How does a small protein grip a surface where aromatic rings and prolines lie beside acidic side chains and exposed backbone? It has to cover the nonpolar parts while leaving the polar groups with partners or with water. That is the problem at this site on the bacterial UPF0301 protein A3H39_15625.

The target sequence is: MEREKPQKVERGMFLVATPQLTDPNFRQTVVLICEHGSGGSLGLVVNRRTDQHITEVLPKATGLHEKAGFVYTGGPVQKSSLLILHRLGWEVPESRSIFDGVCLGGDLDFLEDAFPPDEGEGLVRVYMGYAGWAPGQLQVELSSGSWLVLPAQMKMVFARDPLQVWPTILRAQGGAYALYATMPPDPSLN

The starting design, a 66-residue minibinder, is: QRLLTSEEALEFLKEEAKAFEKRGFKAKILESKKGNMFLMVDGKPAIMVRKGKVEYNKSYEEFLRQ

The two are predicted to dock like this:
Amino acid sequence: MEREKPQKVERGMFLVATPQLTDPNFRQTVVLICEHGSGGSLGLVVNRRTDQHITEVLPKATGLHEKAGFVYTGGPVQKSSLLILHRLGWEVPESRSIFDGVCLGGDLDFLEDAFPPDEGEGLVRVYMGYAGWAPGQLQVELSSGSWLVLPAQMKMVFARDPLQVWPTILRAQGGAYALYATMPPDPSLN
Amino acid sequence: QRLLTSEEALEFLKEEAKAFEKRGFKAKILESKKGNMFLMVDGKPAIMVRKGKVEYNKSYEEFLRQ
């Protein structure tokens, strides 16, 4: 079978770290590309949950406390910045579509109001910091084999077990990538 | 456009619920702690009334059109 052409990086794609990528900020990560253009790229690491609960970072946003749960590390840039992904389905003011009903940002007051009673787990996630690439930087990393580019998957962005995201995506690719999925986590990160 | 009162919102959702039920869906009206009202259709939040304004959930449009 012929190899597929590498997918073009654009908003709504995943960058899936290959084993060649050893940078601790990105080792075994899956990054959702939220912006991509001549000015560079912005993404969110979707599979690194922290032990910080949203109540610690957004104490006044009580409507989100039981809906967002623990905060994720979105990347090493501006770690005090908070970004929000959601798949609420409402037309949320100030929200930007990324892919398949997954949206970035939105009016916080609206987001707090957007949940029917006893629902909302897995519809919203909060990230501290983001990943950024200057113009040309991502292309260099792609050329060096650091990233596999794939269409993003809503179920992986909002997965209940973030530790399974990277190996699950790689296993689905088959071949050498499925072998990569059997690699143990880096012990130095534990 | 004039914002719906709470009574008008409930009546609107009741009429929508009847229309969905006539089409074979199960409909239920829920109210959040903040007073926002939701029409659940086959367990999906299809319509919300928030601060007097009707919002439609685009995630379920295809499912609910039939």

The site includes the target's loop residues Leu88 to Trp90 and Ala114 to Pro117, along with helical Phe110 and Asp113. The binder meets them mainly with side chains from its strands. Every structure and every effect on binding described here is predicted by computation, not measured.

Each mutant carries one substitution in the binder and is compared with the current lead, the best design so far, from which it is made. The starting design is the first lead.

Q: The binder's Ser32, on the first strand, only grazes the target's Pro117. What comes of changing serine 32 to phenylalanine?

A: The result is a predicted loss, so serine stays. The ring rests against Pro117, and the binder's Asn36 gains a hydrogen bond to the backbone of target Asp113. These added contacts do not explain the loss.

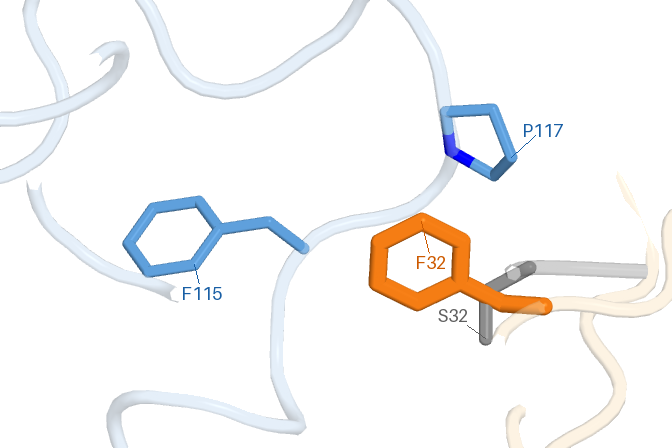
Serine 32 to phenylalanine, with the old side chain in gray, the new one in orange, and the target's Phe115 and Pro117 in blue. Here and below, any dashes link polar atoms that lie close in one sampled model; a bond that most other predictions lack is treated as absent in the text.

Q: Phe38, on the binder's second strand, lies against the target's Trp90, Ala114, Phe115, Pro116 and Pro117. How does phenylalanine 38 to tryptophan fare?

A: Predicted binding is about the same, and the lead stands. Tryptophan keeps these partners except Ala114, while the binder's Pro45 loses touch with Pro116. A larger ring seems to fit without adding anything useful.

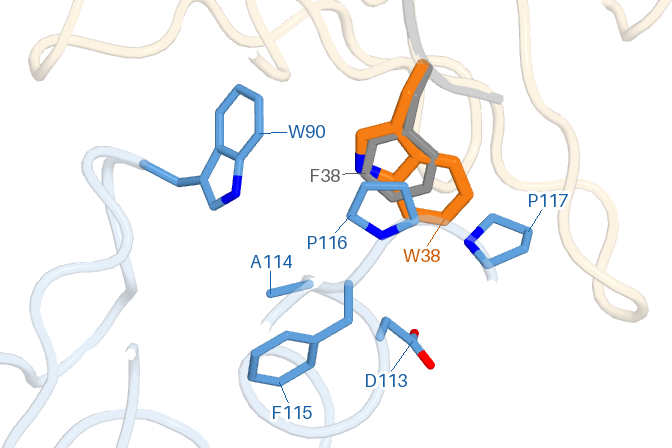
Phenylalanine 38 to tryptophan, beside the target's Trp90 and Asp113 through Pro117.

Q: From the third strand, the binder's Arg50 presses against the target's Phe110 and Asp113 and forms a salt bridge with the latter. What follows from arginine 50 to lysine?

A: A predicted loss follows, and arginine is kept. Lysine retains the salt bridge and the Phe110 contact but no longer packs against Asp113, whose backbone gains a hydrogen bond from binder Asn36. Arginine's broad, flat tip probably supplies a fit that charge alone cannot.

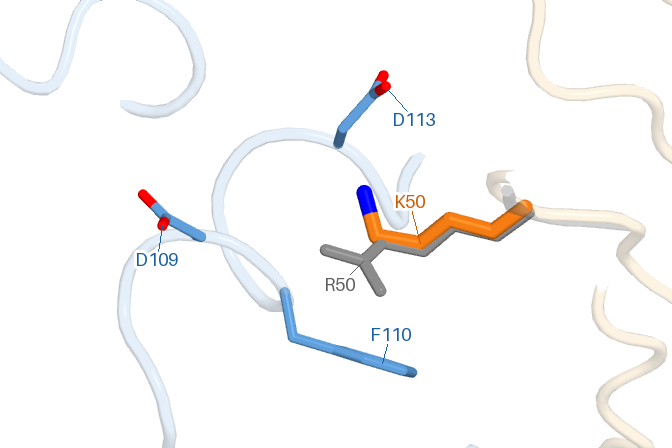
Arginine 50 to lysine, with the target's Asp109, Phe110 and Asp113.

Q: Met48, on the same binder strand, touches the target's Trp90 and Phe110. What does methionine 48 to glutamine do?

A: It brings a large predicted loss and is discarded. The mutant cannot be placed reliably on the target, so its contacts are unknown. A plausible cause is that a polar amide beside these rings would give up water without finding good hydrogen bonds in return.

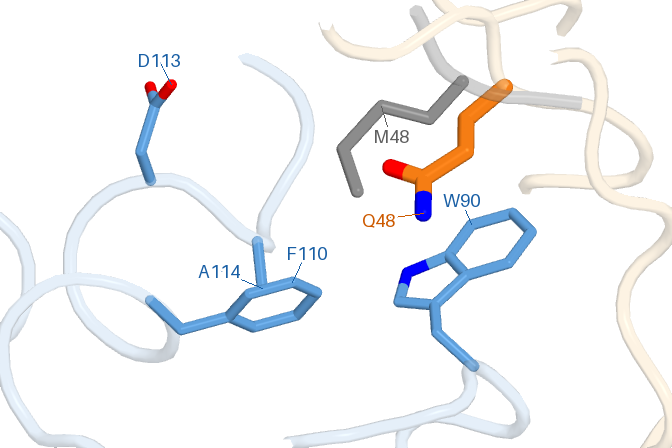
Methionine 48 to glutamine, with the target's Trp90, Phe110, Asp113 and Ala114.

Q: At that same spot against the target's Trp90 and Phe110, what about methionine 48 to leucine?

A: The prediction hardly moves, and methionine remains. Leucine reaches both rings, which suggests that a nonpolar side chain of sufficient length can serve without the sulfur.

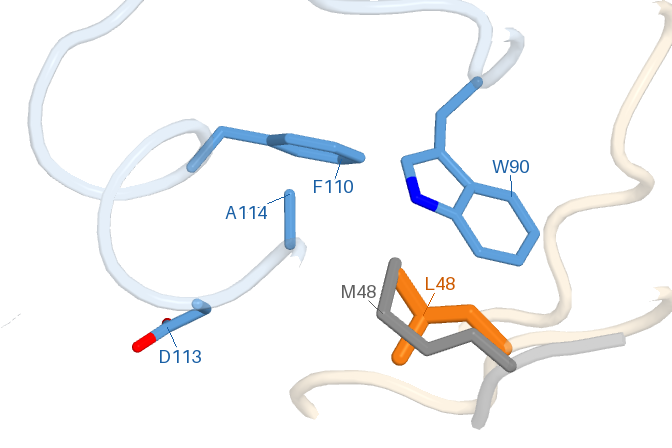
Methionine 48 to leucine, with the target's Trp90, Phe110, Asp113 and Ala114.

Q: Lys33 sits in a binder loop and has no lasting contact with the target. What is the effect of lysine 33 to glutamate?

A: There is no appreciable predicted change, so the lead stands. Glutamate finds no steady partner either, which may be why reversing the charge matters so little.

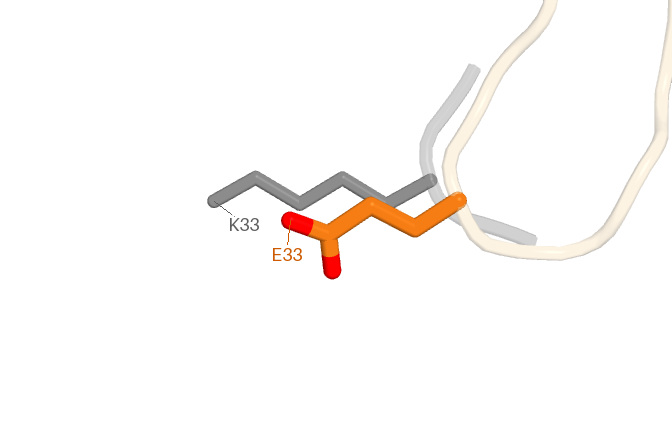
Lysine 33 to glutamate, with no target residue close enough to be drawn.

Q: Lys58, in the binder's second helix, makes a hydrogen bond from its backbone to that of the target's Gly89. How does lysine 58 to arginine turn out?

A: This is a predicted gain, and the mutant becomes the current lead. The backbone bond survives, and arginine now lies against the target's Gly89, Asp100 and Gly101. It also forms a salt bridge with Asp100 and a hydrogen bond to that residue's backbone. Its longer reach and multiple hydrogen bond donors probably let it engage a loop that lysine leaves unused.

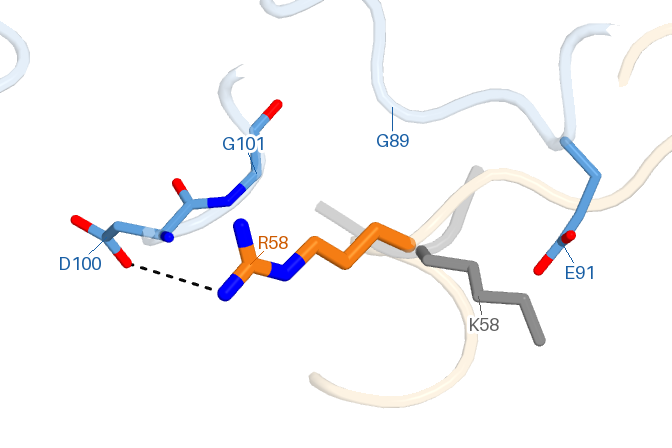
Lysine 58 to arginine, with the target's Gly89, Glu91, Asp100 and Gly101.

Q: The binder's Pro45, on the third strand, nestles against the target's Trp90 and Pro116. What happens on changing proline 45 to isoleucine?

A: The predicted loss is large, and proline stays. Isoleucine touches the same partners, and binder Met40 even adds a contact with target Glu119, so the contacts offer no clear explanation. Proline's compact ring or its restraint of the backbone may be what matters.

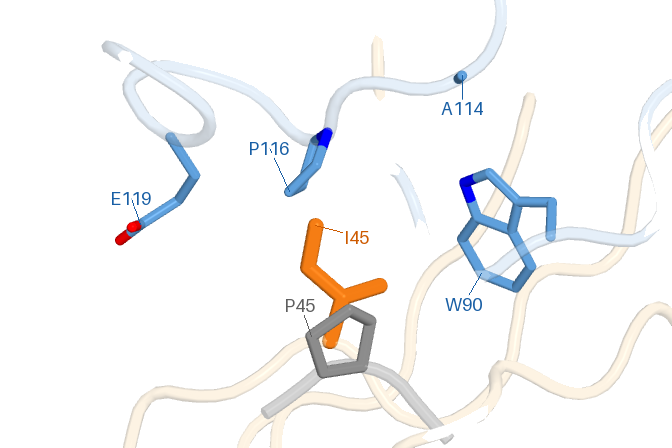
Proline 45 to isoleucine, with the target's Trp90, Ala114, Pro116 and Glu119.

Q: Next along the binder strand, Ala46 just brushes the target's Trp90. Where does alanine 46 to glycine leave the design?

A: It comes out about level in predicted binding and is not adopted. Glycine brushes Trp90 too, so the methyl group appears to contribute little to the interface.

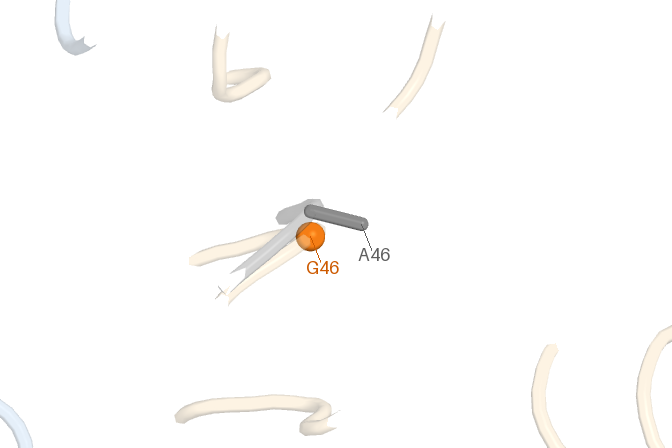
Alanine 46 to glycine, with no target residue near enough to be shown.

Q: The binder's Phe38 spans the target's Trp90 and the loop from Ala114 to Pro117. What results from phenylalanine 38 to leucine?

A: A large predicted loss rules this mutant out. Leucine keeps only Trp90. Elsewhere, binder Arg58 loses its salt bridge and hydrogen bond to target Asp100, while binder Lys51 gains a salt bridge with target Asp109. Since tryptophan is tolerated here, a broad aromatic face seems necessary to reach both Trp90 and the loop.

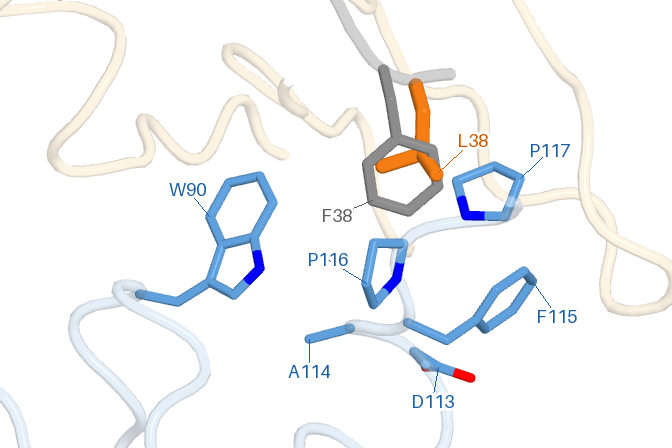
Phenylalanine 38 to leucine, beside the target's Trp90 and Asp113 through Pro117.

Q: In the current lead, Glu55 on the fourth strand leans on the target's Phe110. How does glutamate 55 to isoleucine compare?

A: Predicted binding is essentially unchanged, and the lead stands. Isoleucine touches the target's Trp90 as well as Phe110, but trading a charge for an aliphatic group is apparently not enough to help.

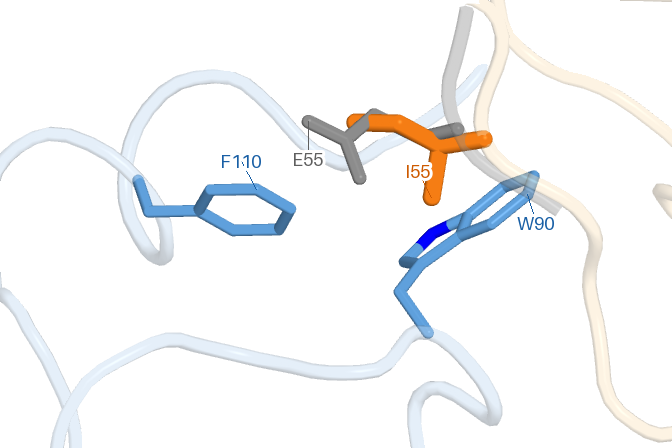
Glutamate 55 to isoleucine, with the target's Trp90 and Phe110.

Q: Starting again from the binder's Glu55 against the target's Phe110, what about glutamate 55 to tyrosine?

A: A predicted gain makes this mutant the current lead, with Arg58 carried along. Tyrosine contacts the target's Trp90 and Phe110. Elsewhere, binder Ser32 settles against target Pro117, binder Asn36 hydrogen bonds to the backbone of target Asp113, and binder Lys34 exchanges its salt bridge with Asp113 for a packing contact. Isoleucine reaches the same rings without a gain, so the benefit may come from aromatic packing or from these accompanying shifts.

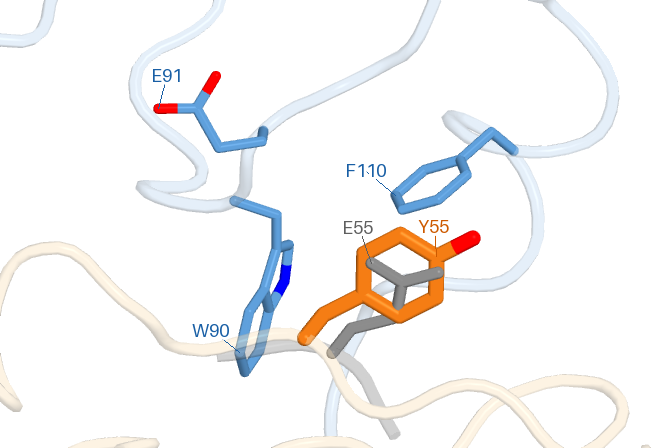
Glutamate 55 to tyrosine, with the target's Trp90, Glu91 and Phe110.

Q: Asn57, in a binder loop, hydrogen bonds to the backbone of the target's Leu88 and rests on Gly89 and Trp90. What does asparagine 57 to histidine bring?

A: Neither a clear gain nor a clear loss is predicted, and asparagine stays. Histidine reproduces those contacts, though binder Pro45 slips off target Pro116. Both side chains can donate a hydrogen bond from nitrogen, which likely lets one stand in for the other.

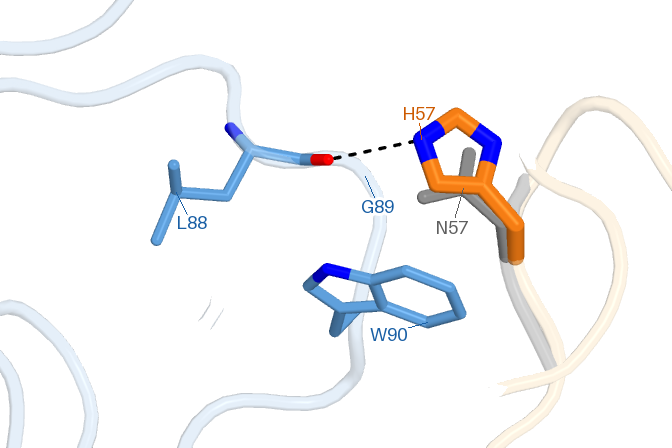
Asparagine 57 to histidine, with the target's Leu88, Gly89 and Trp90.

Q: The binder's Asp42 lies in a loop without a steady partner on the target. What comes of aspartate 42 to asparagine?

A: The prediction stays much as it is, and the substitution is dropped. Asparagine also makes no lasting contact, so this charge seems unimportant to the interface.

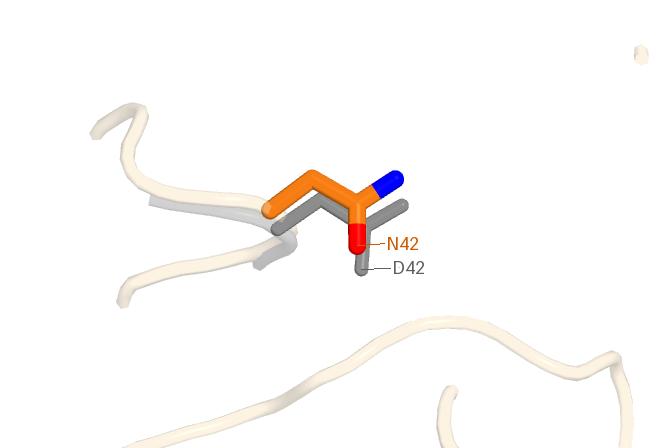
Aspartate 42 to asparagine, with no target residue close enough to appear.

Q: The binder's Met48 now touches the target's Ala114 as well as Trp90 and Phe110. How does methionine 48 to valine fare?

A: The mutant suffers a large predicted loss and is set aside. Valine reaches only Trp90. The binder's Ser32 and Phe38 come away from target Pro117, and its Arg50 stops packing against target Asp113. New hydrogen bonds from binder Ser32 and Asn36 to Asp113, and a salt bridge from binder Lys34 to target Glu112, do not compensate. Unlike leucine, valine is probably too short to bridge the two rings.

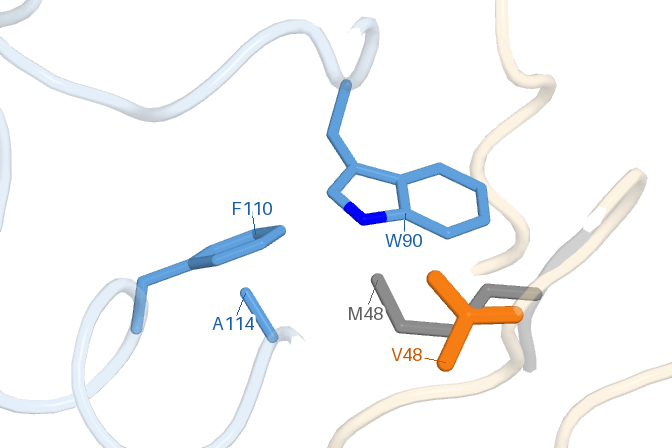
Methionine 48 to valine, with the target's Trp90, Phe110 and Ala114.

Q: Ser32 of the current lead sits against the target's Pro117. What follows from serine 32 to valine?

A: Little changes in predicted binding, so serine remains. Valine keeps the Pro117 contact, and binder Lys33 forms a salt bridge with target Asp113 as binder Lys34 stops packing there. The position may accept small side chains more readily than a bulky phenylalanine, although that substitution is made in an earlier lead.

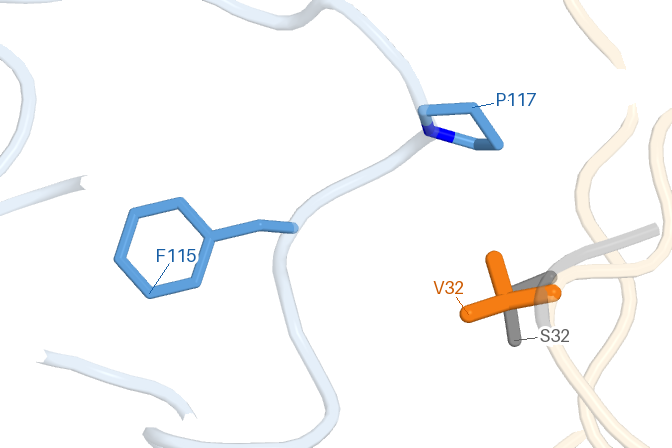
Serine 32 to valine, with the target's Phe115 and Pro117.

Q: The binder's loop residue Lys34 lies against the target's Asp113. What is the effect of lysine 34 to asparagine?

A: The prediction is close to a tie, and lysine is kept. Asparagine only skims Asp113, suggesting that the lysine contact contributes little.

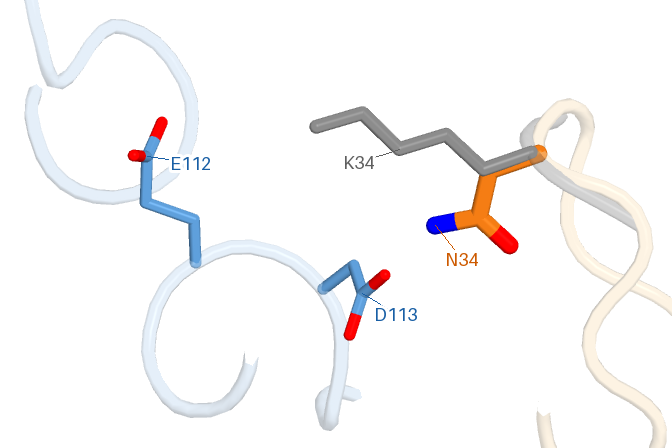
Lysine 34 to asparagine, with the target's Glu112 and Asp113.

Q: Ser6, in the binder's first helix, makes no persistent contact with the target. What does serine 6 to arginine do?

A: It yields a predicted gain, and the mutant becomes the current lead. Arginine makes no persistent contact either, so contacts do not account for the result. Long-range attraction to the acidic site or an effect on the binder's own helix is possible, but both are conjecture.

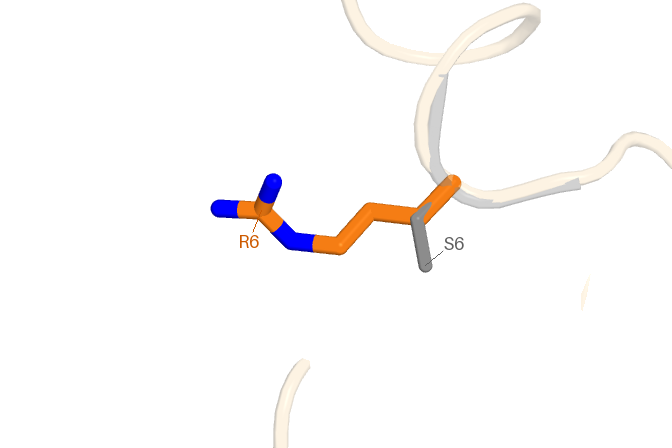
Serine 6 to arginine, with no target residue near enough to be drawn.

This mutant is the best design overall. It combines lysine 58 to arginine, glutamate 55 to tyrosine and serine 6 to arginine, for a large predicted gain over the start and a confidently modelled interface.

Its sequence is: QRLLTREEALEFLKEEAKAFEKRGFKAKILESKKGNMFLMVDGKPAIMVRKGKVYYNRSYEEFLRQ

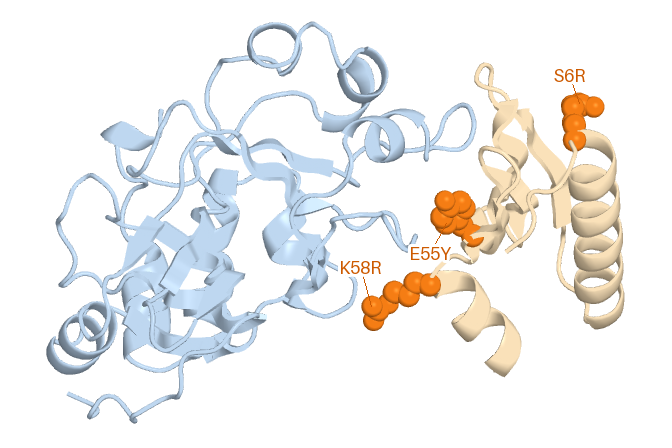
The whole final complex, with the target in pale blue, the binder in pale orange, and the binder's substituted Arg6, Tyr55 and Arg58 as orange spheres.

What this target wants, according to the predictions, is a well-fitted nonpolar cover over its Trp90, Phe110 and the loop from Ala114 to Pro117. On the binder, they favor an aromatic ring at 38, proline at 45, methionine or leucine at 48, and tyrosine at 55. Around that core they favor arginine at 50 and 58, facing the target's Asp113 and Asp100 respectively, and accept asparagine or histidine at 57 to meet the backbone of target Leu88. Arginine at binder position 6 is also favored, for reasons that remain unclear.

The predictions argue against a polar or short side chain at binder position 48, leucine at 38, isoleucine at 45, a bulky ring at 32, and lysine in place of either interface arginine. They favor side chains of suitable shape and reach, and an extra contact alone is no assurance of a predicted gain.